Researcher: The target is tRNA 2-thiouridine synthesizing protein A, from an unclassified Promicromonospora: MSDTLVDARGLRCPLPVIRLATAAKGLPAGAELTVLSTDPAAKLDVPAWCRMRGHEHVGTREHHAEAGDGAWEGRDGWAVTVRLN

The starting binder is a nanobody: QVQLVESGGGLVQAGGSLRLSCAASGRTDILDTMGWFRQAPGKEREIVGAIRLVGDPTYYADSVRGRVTISRDYAQNTVYLQMNSLKPEDTAVYYCAAQDFIVRRKVTRPSDYDYWGQGTQVTVSS

Co-folded model of the target and the binder:
Amino acid sequence: MSDTLVDARGLRCPLPVIRLATAAKGLPAGAELTVLSTDPAAKLDVPAWCRMRGHEHVGTREHHAEAGDGAWEGRDGWAVTVRLN
Amino acid sequence: QVQLVESGGGLVQAGGSLRLSCAASGRTDILDTMGWFRQAPGKEREIVGAIRLVGDPTYYADSVRGRVTISRDYAQNTVYLQMNSLKPEDTAVYYCAAQDFIVRRKVTRPSDYDYWGQGTQVTVSS
Repeated sequence: MSDTLVDARGLRCPLPVIRLATAAKGLPAGAELTVLSTDPAAKLDVPAWCRMRGHEHVGTREHHAEAGDGAWEGRDGWAVTVRLN
Repeated sequence: QVQLVESGGGLVQAGGSLRLSCAASGRTDILDTMGWFRQAPGKEREIVGAIRLVGDPTYYADSVRGRVTISRDYAQNTVYLQMNSLKPEDTAVYYCAAQDFIVRRKVTRPSDYDYWGQGTQVTVSS
């Protein structure tokens, strides 16, 4: 199974978590999703969402913008990975 | 899951104007971007412009900049392409396309879009 990548770069709180939640609908337990964000609040908000929903925060890493990345936002940000339970 | 339906194509004289519409239906809550593309006979499909569905920033290809405007009707889930000062070289099939926010890419290439309409013919006579 490929991991699901959710692009929320250039969007402010609460949109990154809303997009993550939208993408998570219909996915089975054990599925992994990674949300890309340029809003630093996502580094705290995504783990909080995991705690509220009973999911696992797998990790957070820096995401560096490269050629071929999102068209509307060119700034570096974060990639936050979760696993659904 | 997402359906796009274009309308508004037709025959118009050079210097004229035309407005194309693209109605989106289905699971539109996953969409990030809608774009307009065109394909002239014997040429590759090329971007005309795009709009992001949050905040409505727009992008226009250099070949049409200043002559086209993309706008939205939020109540009808519809995106418009207003084309002015039309030239015979604008003759093409015009396609509406949409990109979801899952597995996101750039907005300028046809391969960046997940959902496509059937296309509508625009013919500009001299």

Where does it sit?

Modeller: Against the target's strand from Thr4 to Asp7, the loop carrying Arg9 and Leu11, a helix bearing Arg19, Thr22 and Ala23, and the loop from Gly68 to Trp72. Numbering is sequential along each chain, with no antibody scheme. Every structure and outcome here is a computed prediction, not a laboratory measurement.

Researcher: Take a candidate with Leu31Glu in the binder's CDR1 and Arg104Met in CDR3.

Modeller: It ranks far lower than the start. Leu31 only grazes the target's Arg19, while Arg104 forms a salt bridge with the target's Asp7. The candidate has no reliable placement, so neither substitution can be singled out.

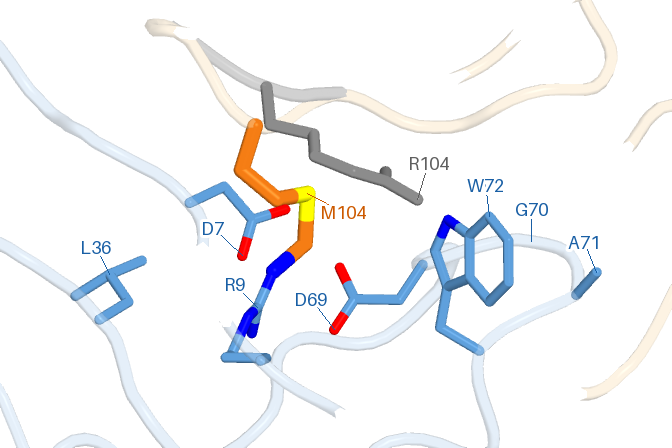
Arg104Met near the target's Asp7 and Arg9, with old side chains gray, new ones orange and target residues blue. Here and below, any dashes link polar atoms that lie close in one sampled model; the text counts only contacts that most of the models share.

Researcher: What about Arg104Val alone?

Modeller: That ranks higher and becomes the current lead. Valine still rests against the target's Asp7, so the salt bridge appears dispensable. The binder's Lys106 leaves the target's Gly68, while its Val107 gains a backbone hydrogen bond with Gly70. A compact side chain may let CDR3 settle differently.

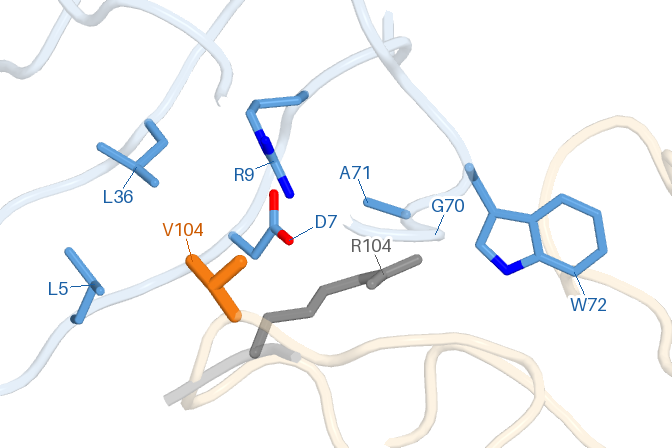
Arg104Val beside the target's Leu5, Asp7 and Arg9.

Researcher: And Asp32Phe in CDR1 with Val54Ala in CDR2?

Modeller: That candidate is much less likely to bind, by the model, and its position is uncertain. In the current lead, Asp32 pairs with the target's Arg19 and Val54 touches its Leu11. Phenylalanine cannot supply the charge and alanine offers less hydrophobic surface, so either could be responsible.

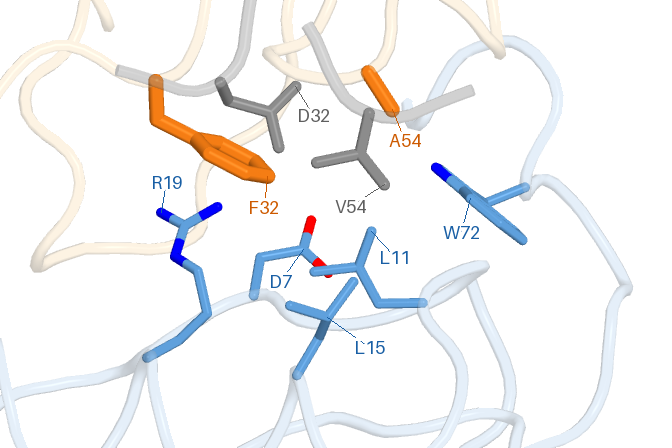
Asp32Phe and Val54Ala with the target's Leu11, Leu15 and Arg19.

Researcher: How do Asp100Ser and Val104Pro fare in CDR3?

Modeller: They rank better, and both carry forward. Neither residue at 100 makes a lasting contact. Proline keeps valine's contact with the target's Asp7 and adds Leu5. The binder's Lys106 returns to the target's Gly68, while Val107 loses its bond to Gly70. Extra nonpolar contact may help, but so might removing the charge at 100.

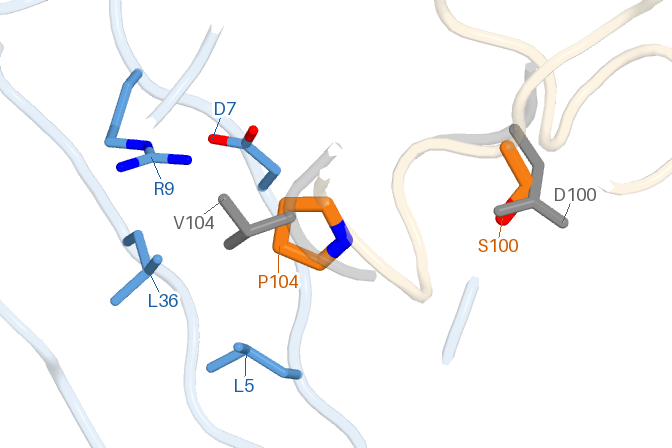
Val104Pro and Asp100Ser with the target's Leu5, Asp7 and Arg9.

Researcher: Suppose Pro57Lys in CDR2 comes with Val103Gly and Pro104Val in CDR3.

Modeller: The combination is predicted to bind more tightly and becomes the current lead. Lys57 keeps proline's contact with the target's Trp72 and hydrogen-bonds to its backbone. Gly103 makes a backbone hydrogen bond with the target's Leu5, which Val103 only skims in the preceding lead. Residue 104 moves from the target's Leu5 and Asp7 to Asp69, and the binder's Ile102 from Ala23 to Thr4. CDR3 may lie better along the strand, though no substitution is isolated.

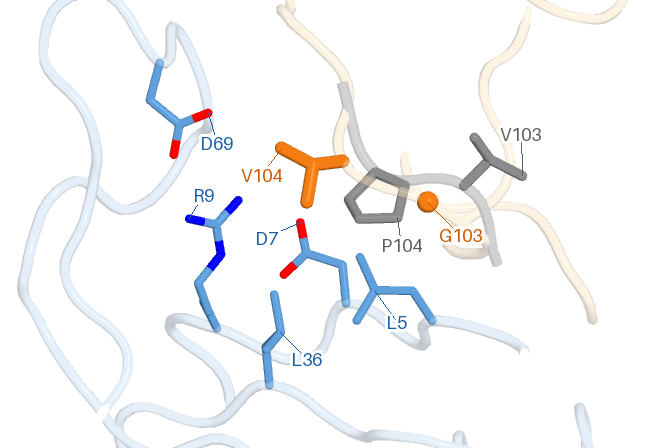
Pro104Val and Val103Gly near the target's Leu5, Asp7 and Asp69.

Researcher: What does Phe101Ala do in CDR3?

Modeller: It is expected to reduce affinity. The phenyl ring lies against the target's Val6, Arg19 and Thr22, bridging strand and helix. Alanine keeps the backbone hydrogen bond with Asp7 but, of those residues, reaches only Arg19. The binder's Val107 also loses the target's Ala71. The ring's bulk seems to matter.

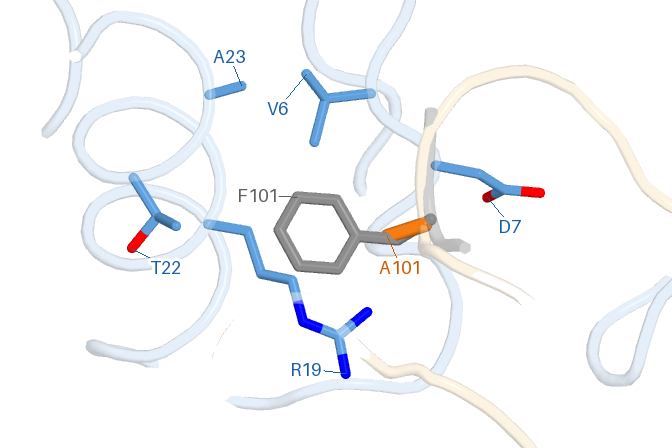
Phe101Ala among the target's Val6, Asp7, Arg19 and Thr22.

Researcher: And Ser100Thr with Lys106Ser, both in CDR3?

Modeller: This candidate ranks higher and takes over as the current lead. Position 100 still has no stable partner. Lys106 hydrogen-bonds to the backbone of the target's Gly68 and touches Asp69 and Gly70, whereas serine touches only Gly70. The contacts don't explain the gain.

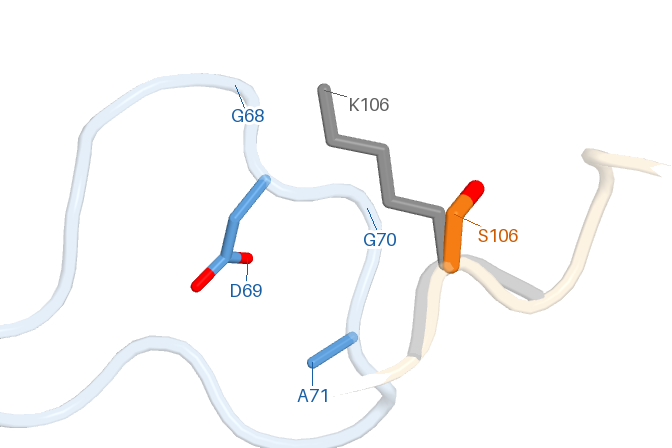
Lys106Ser beside the target's loop from Gly68 to Ala71.

Researcher: Consider Arg52Met and Lys57Trp in CDR2.

Modeller: They rank far worse, and the model cannot place the binder with confidence. In the current lead, Arg52 hydrogen-bonds to the backbone of the target's Arg9 and lies against Leu11 and Trp72, which Lys57 also touches. Methionine's side chain cannot donate that bond, and tryptophan may crowd the site, but their effects can't be separated.

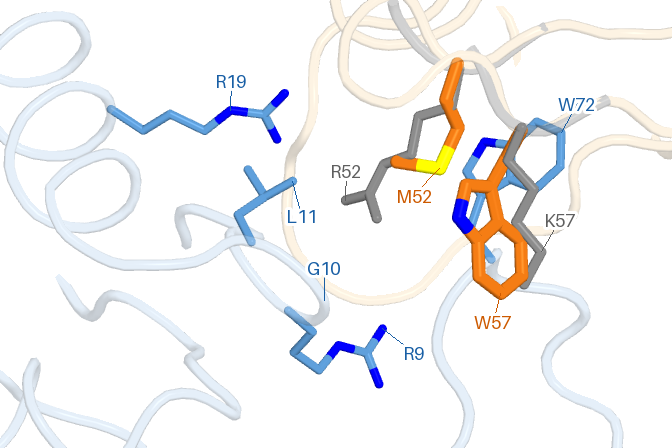
Arg52Met and Lys57Trp, laid onto the earlier design's pose, near the target's Arg9, Leu11 and Trp72.

Researcher: What happens with Phe101Leu and Val107Gln in CDR3?

Modeller: Binding is predicted to be much weaker. Leucine keeps phenylalanine's partners. Glutamine still hydrogen-bonds to the target's Gly70 and touches Trp72, but loses valine's backbone pairing and its contact with Ala71. The binder's Asp32 fits less closely against the target's Arg19, and its Arg27 nears the like-charged Lys25. A polar residue may suit 107 poorly, though leucine could share the blame.

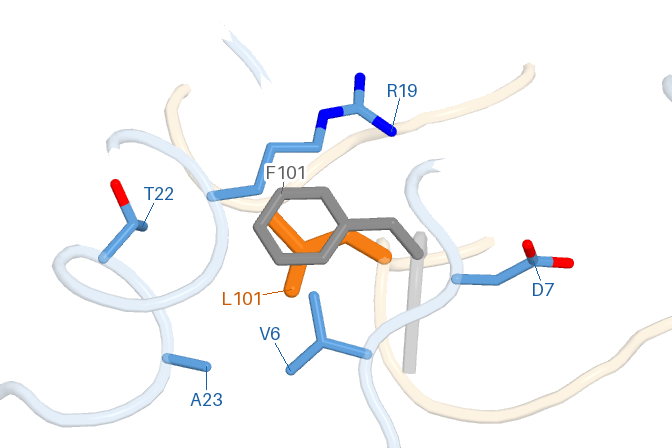
Phe101Leu among the target's Val6, Arg19 and Thr22.

Researcher: And Arg52Trp by itself?

Modeller: It ranks far lower. Tryptophan holds none of arginine's contacts with the target's Arg9, Leu11 and Trp72, and the binder's Thr33 and Ala50 lose Trp72 too. Arginine's slender, hydrogen-bonding side chain seems to organize this patch, despite the like charge of the target's Arg19 nearby.

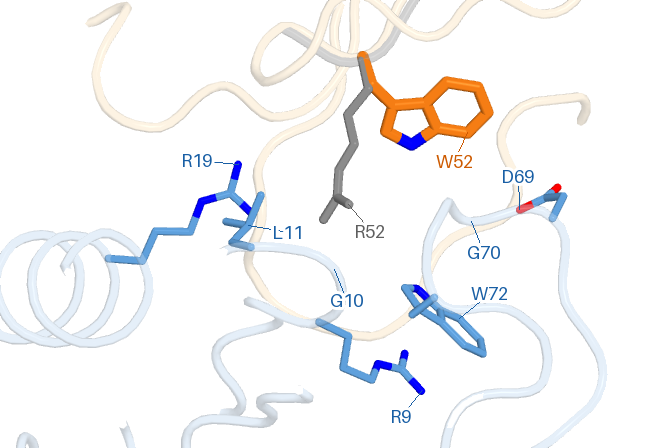
Arg52Trp near the target's Arg9, Leu11, Arg19 and Trp72.

Researcher: How about Phe101Tyr with Gly103Arg?

Modeller: That pair is expected to reduce affinity sharply. Both retain their backbone bonds to the target's strand, but tyrosine loses the target's Thr22. The binder's Ile102 shifts from the target's Thr4 to Ala23, and Asp32 sits less snugly against Arg19. Added bulk at either position may displace CDR3.

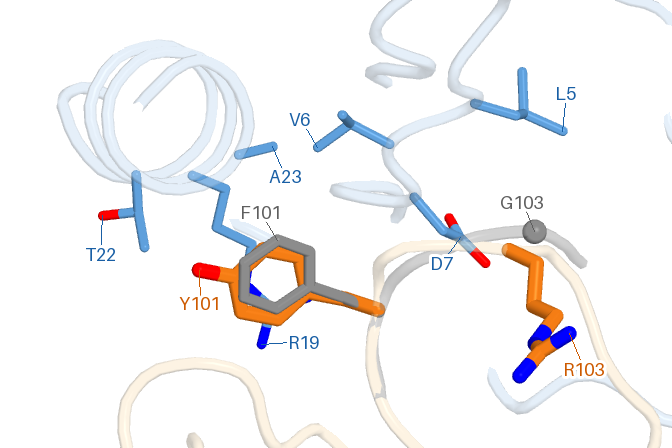
Phe101Tyr and Gly103Arg with the target's Leu5, Val6, Arg19 and Thr22.

Researcher: What if Gly103Arg comes with Ile51Val in CDR2?

Modeller: It ranks worse than the current lead. Either residue at 51 only brushes the target's Trp72. Arg103 lacks glycine's backbone bond to the target's Leu5, merely grazing it and Asp7, and the binder's Ile102 loses Thr4. That points toward 103, without proving it.

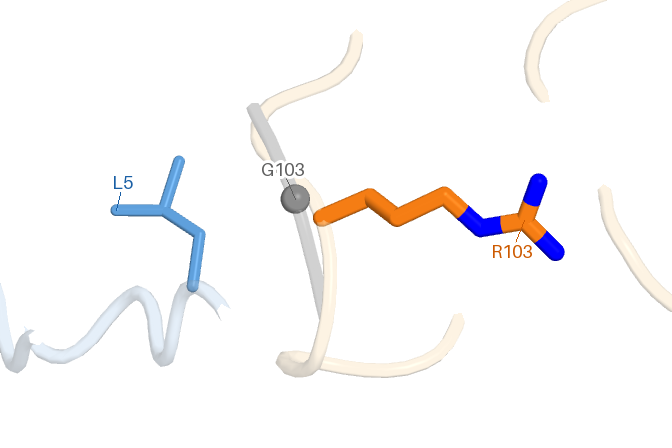
Gly103Arg beside the target's Leu5.

Researcher: And Ile51Leu and Thr58Ala in CDR2, plus Gly103Leu?

Modeller: This candidate is less likely to bind, by the model. Positions 51 and 58 remain at the fringe of the target's Trp72. Leu103 loses the bond to the target's Leu5, and the binder's Ile102 leaves Thr4, although Val104 gains Asp7. A nonpolar side chain at 103 may disturb the strand pairing too.

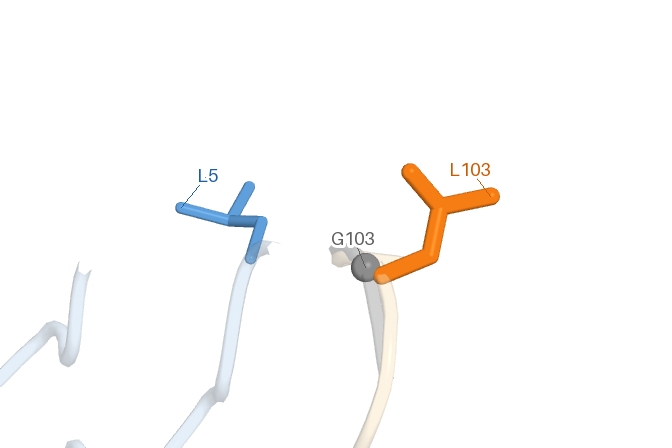
Gly103Leu beside the target's Leu5.

Researcher: Where do Gly103Thr and Ser106Arg land?

Modeller: They rank lower. Threonine keeps the backbone bond to the target's Leu5, yet the binder's Ile102 moves from Thr4 to Ala23, and Val104 picks up Asp7. Arg106 only skims the target's Asp69 and Gly70, where serine rests on Gly70. Each replacement of Gly103 accompanies loss of the Thr4 contact, suggesting glycine permits a particular loop shape, though other substitutions are always present.

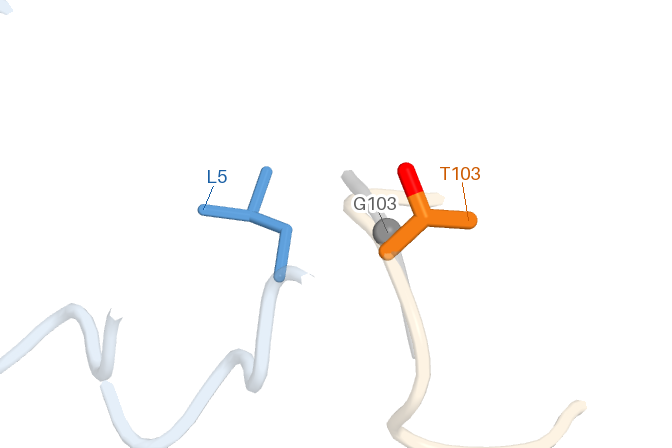
Gly103Thr beside the target's Leu5.

Researcher: Take Asp29Gly in CDR1 with Phe101Gly and Ile102Asp in CDR3.

Modeller: The candidate ranks far worse, with no dependable binding geometry. In the current lead, Asp29 touches the target's Thr22, Phe101 spans its strand and helix, and Ile102 meets its Thr4. Stripping side chains and swapping a hydrophobic one for a charge plausibly removes too much packing.

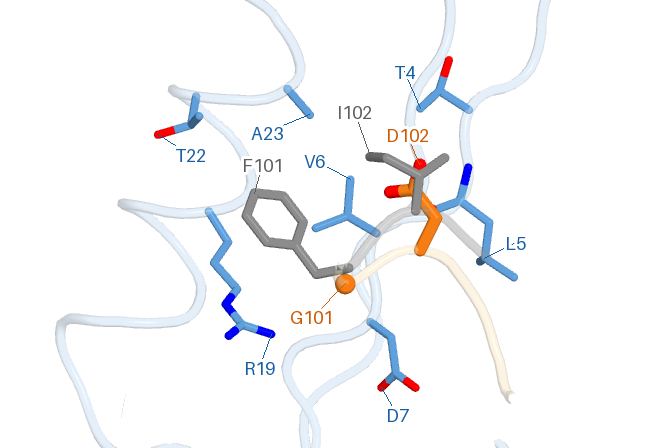
Phe101Gly and Ile102Asp, laid onto the earlier design's pose, near the target's Thr4, Val6, Arg19 and Thr22.

Researcher: What does Lys57Pro do?

Modeller: It ranks about the same, so the current lead keeps lysine. Both residues lie against the target's Trp72, and lysine's earlier hydrogen bond is absent in this lead. The charge seems unimportant, hinting that the earlier gain involving Pro57Lys owes more to CDR3.

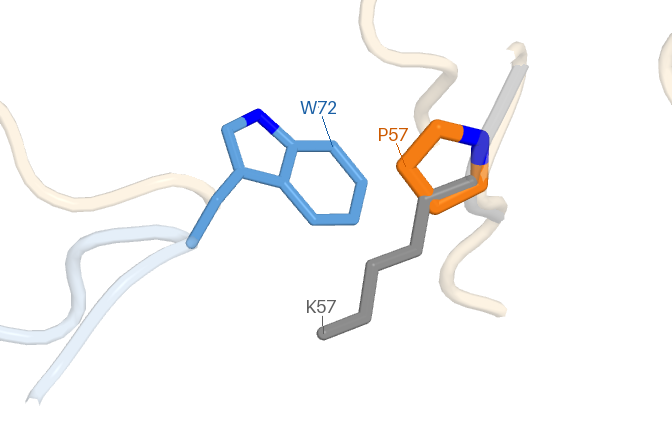
Lys57Pro beside the target's Trp72.

Researcher: Which design comes out best overall?

Modeller: The one carrying Pro57Lys, Asp100Thr, Val103Gly, Arg104Val and Lys106Ser. It ranks far higher than the start and has a confidently predicted interface: QVQLVESGGGLVQAGGSLRLSCAASGRTDILDTMGWFRQAPGKEREIVGAIRLVGDKTYYADSVRGRVTISRDYAQNTVYLQMNSLKPEDTAVYYCAAQTFIGVRSVTRPSDYDYWGQGTQVTVSS

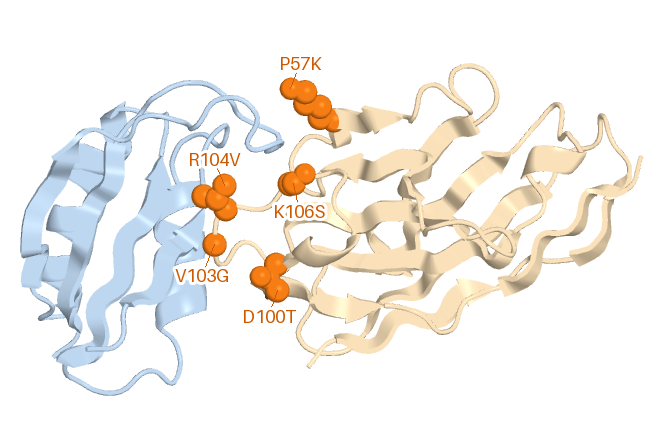
The whole final complex, with the target pale blue, the binder pale orange and side chains that differ from the start as orange spheres.

Researcher: What does this target want from a binder?

Modeller: The predictions favor a CDR3 that pairs its backbone with the target's Leu5 and Asp7, with phenylalanine at binder position 101 reaching Val6, Arg19 and Thr22. They also favor arginine at 52, bonding to the backbone of the target's Arg9 and lying against Leu11 and Trp72. Single substitutions support both side chains, and favor compact valine over arginine at 104.

With evidence only from combined substitutions, the predictions favor glycine at binder position 103, small serine at 106, and hydrophobic Ile102, Val54 and Val107 against the target's Thr4, Leu11 and Trp72 respectively. The same caution applies to an acidic residue at 32, facing the target's Arg19. Position 57 accepts lysine or proline.

They disfavor shrinking Phe101, putting tryptophan at 52 and, less certainly, adding a side chain at 103 or a polar one at 107.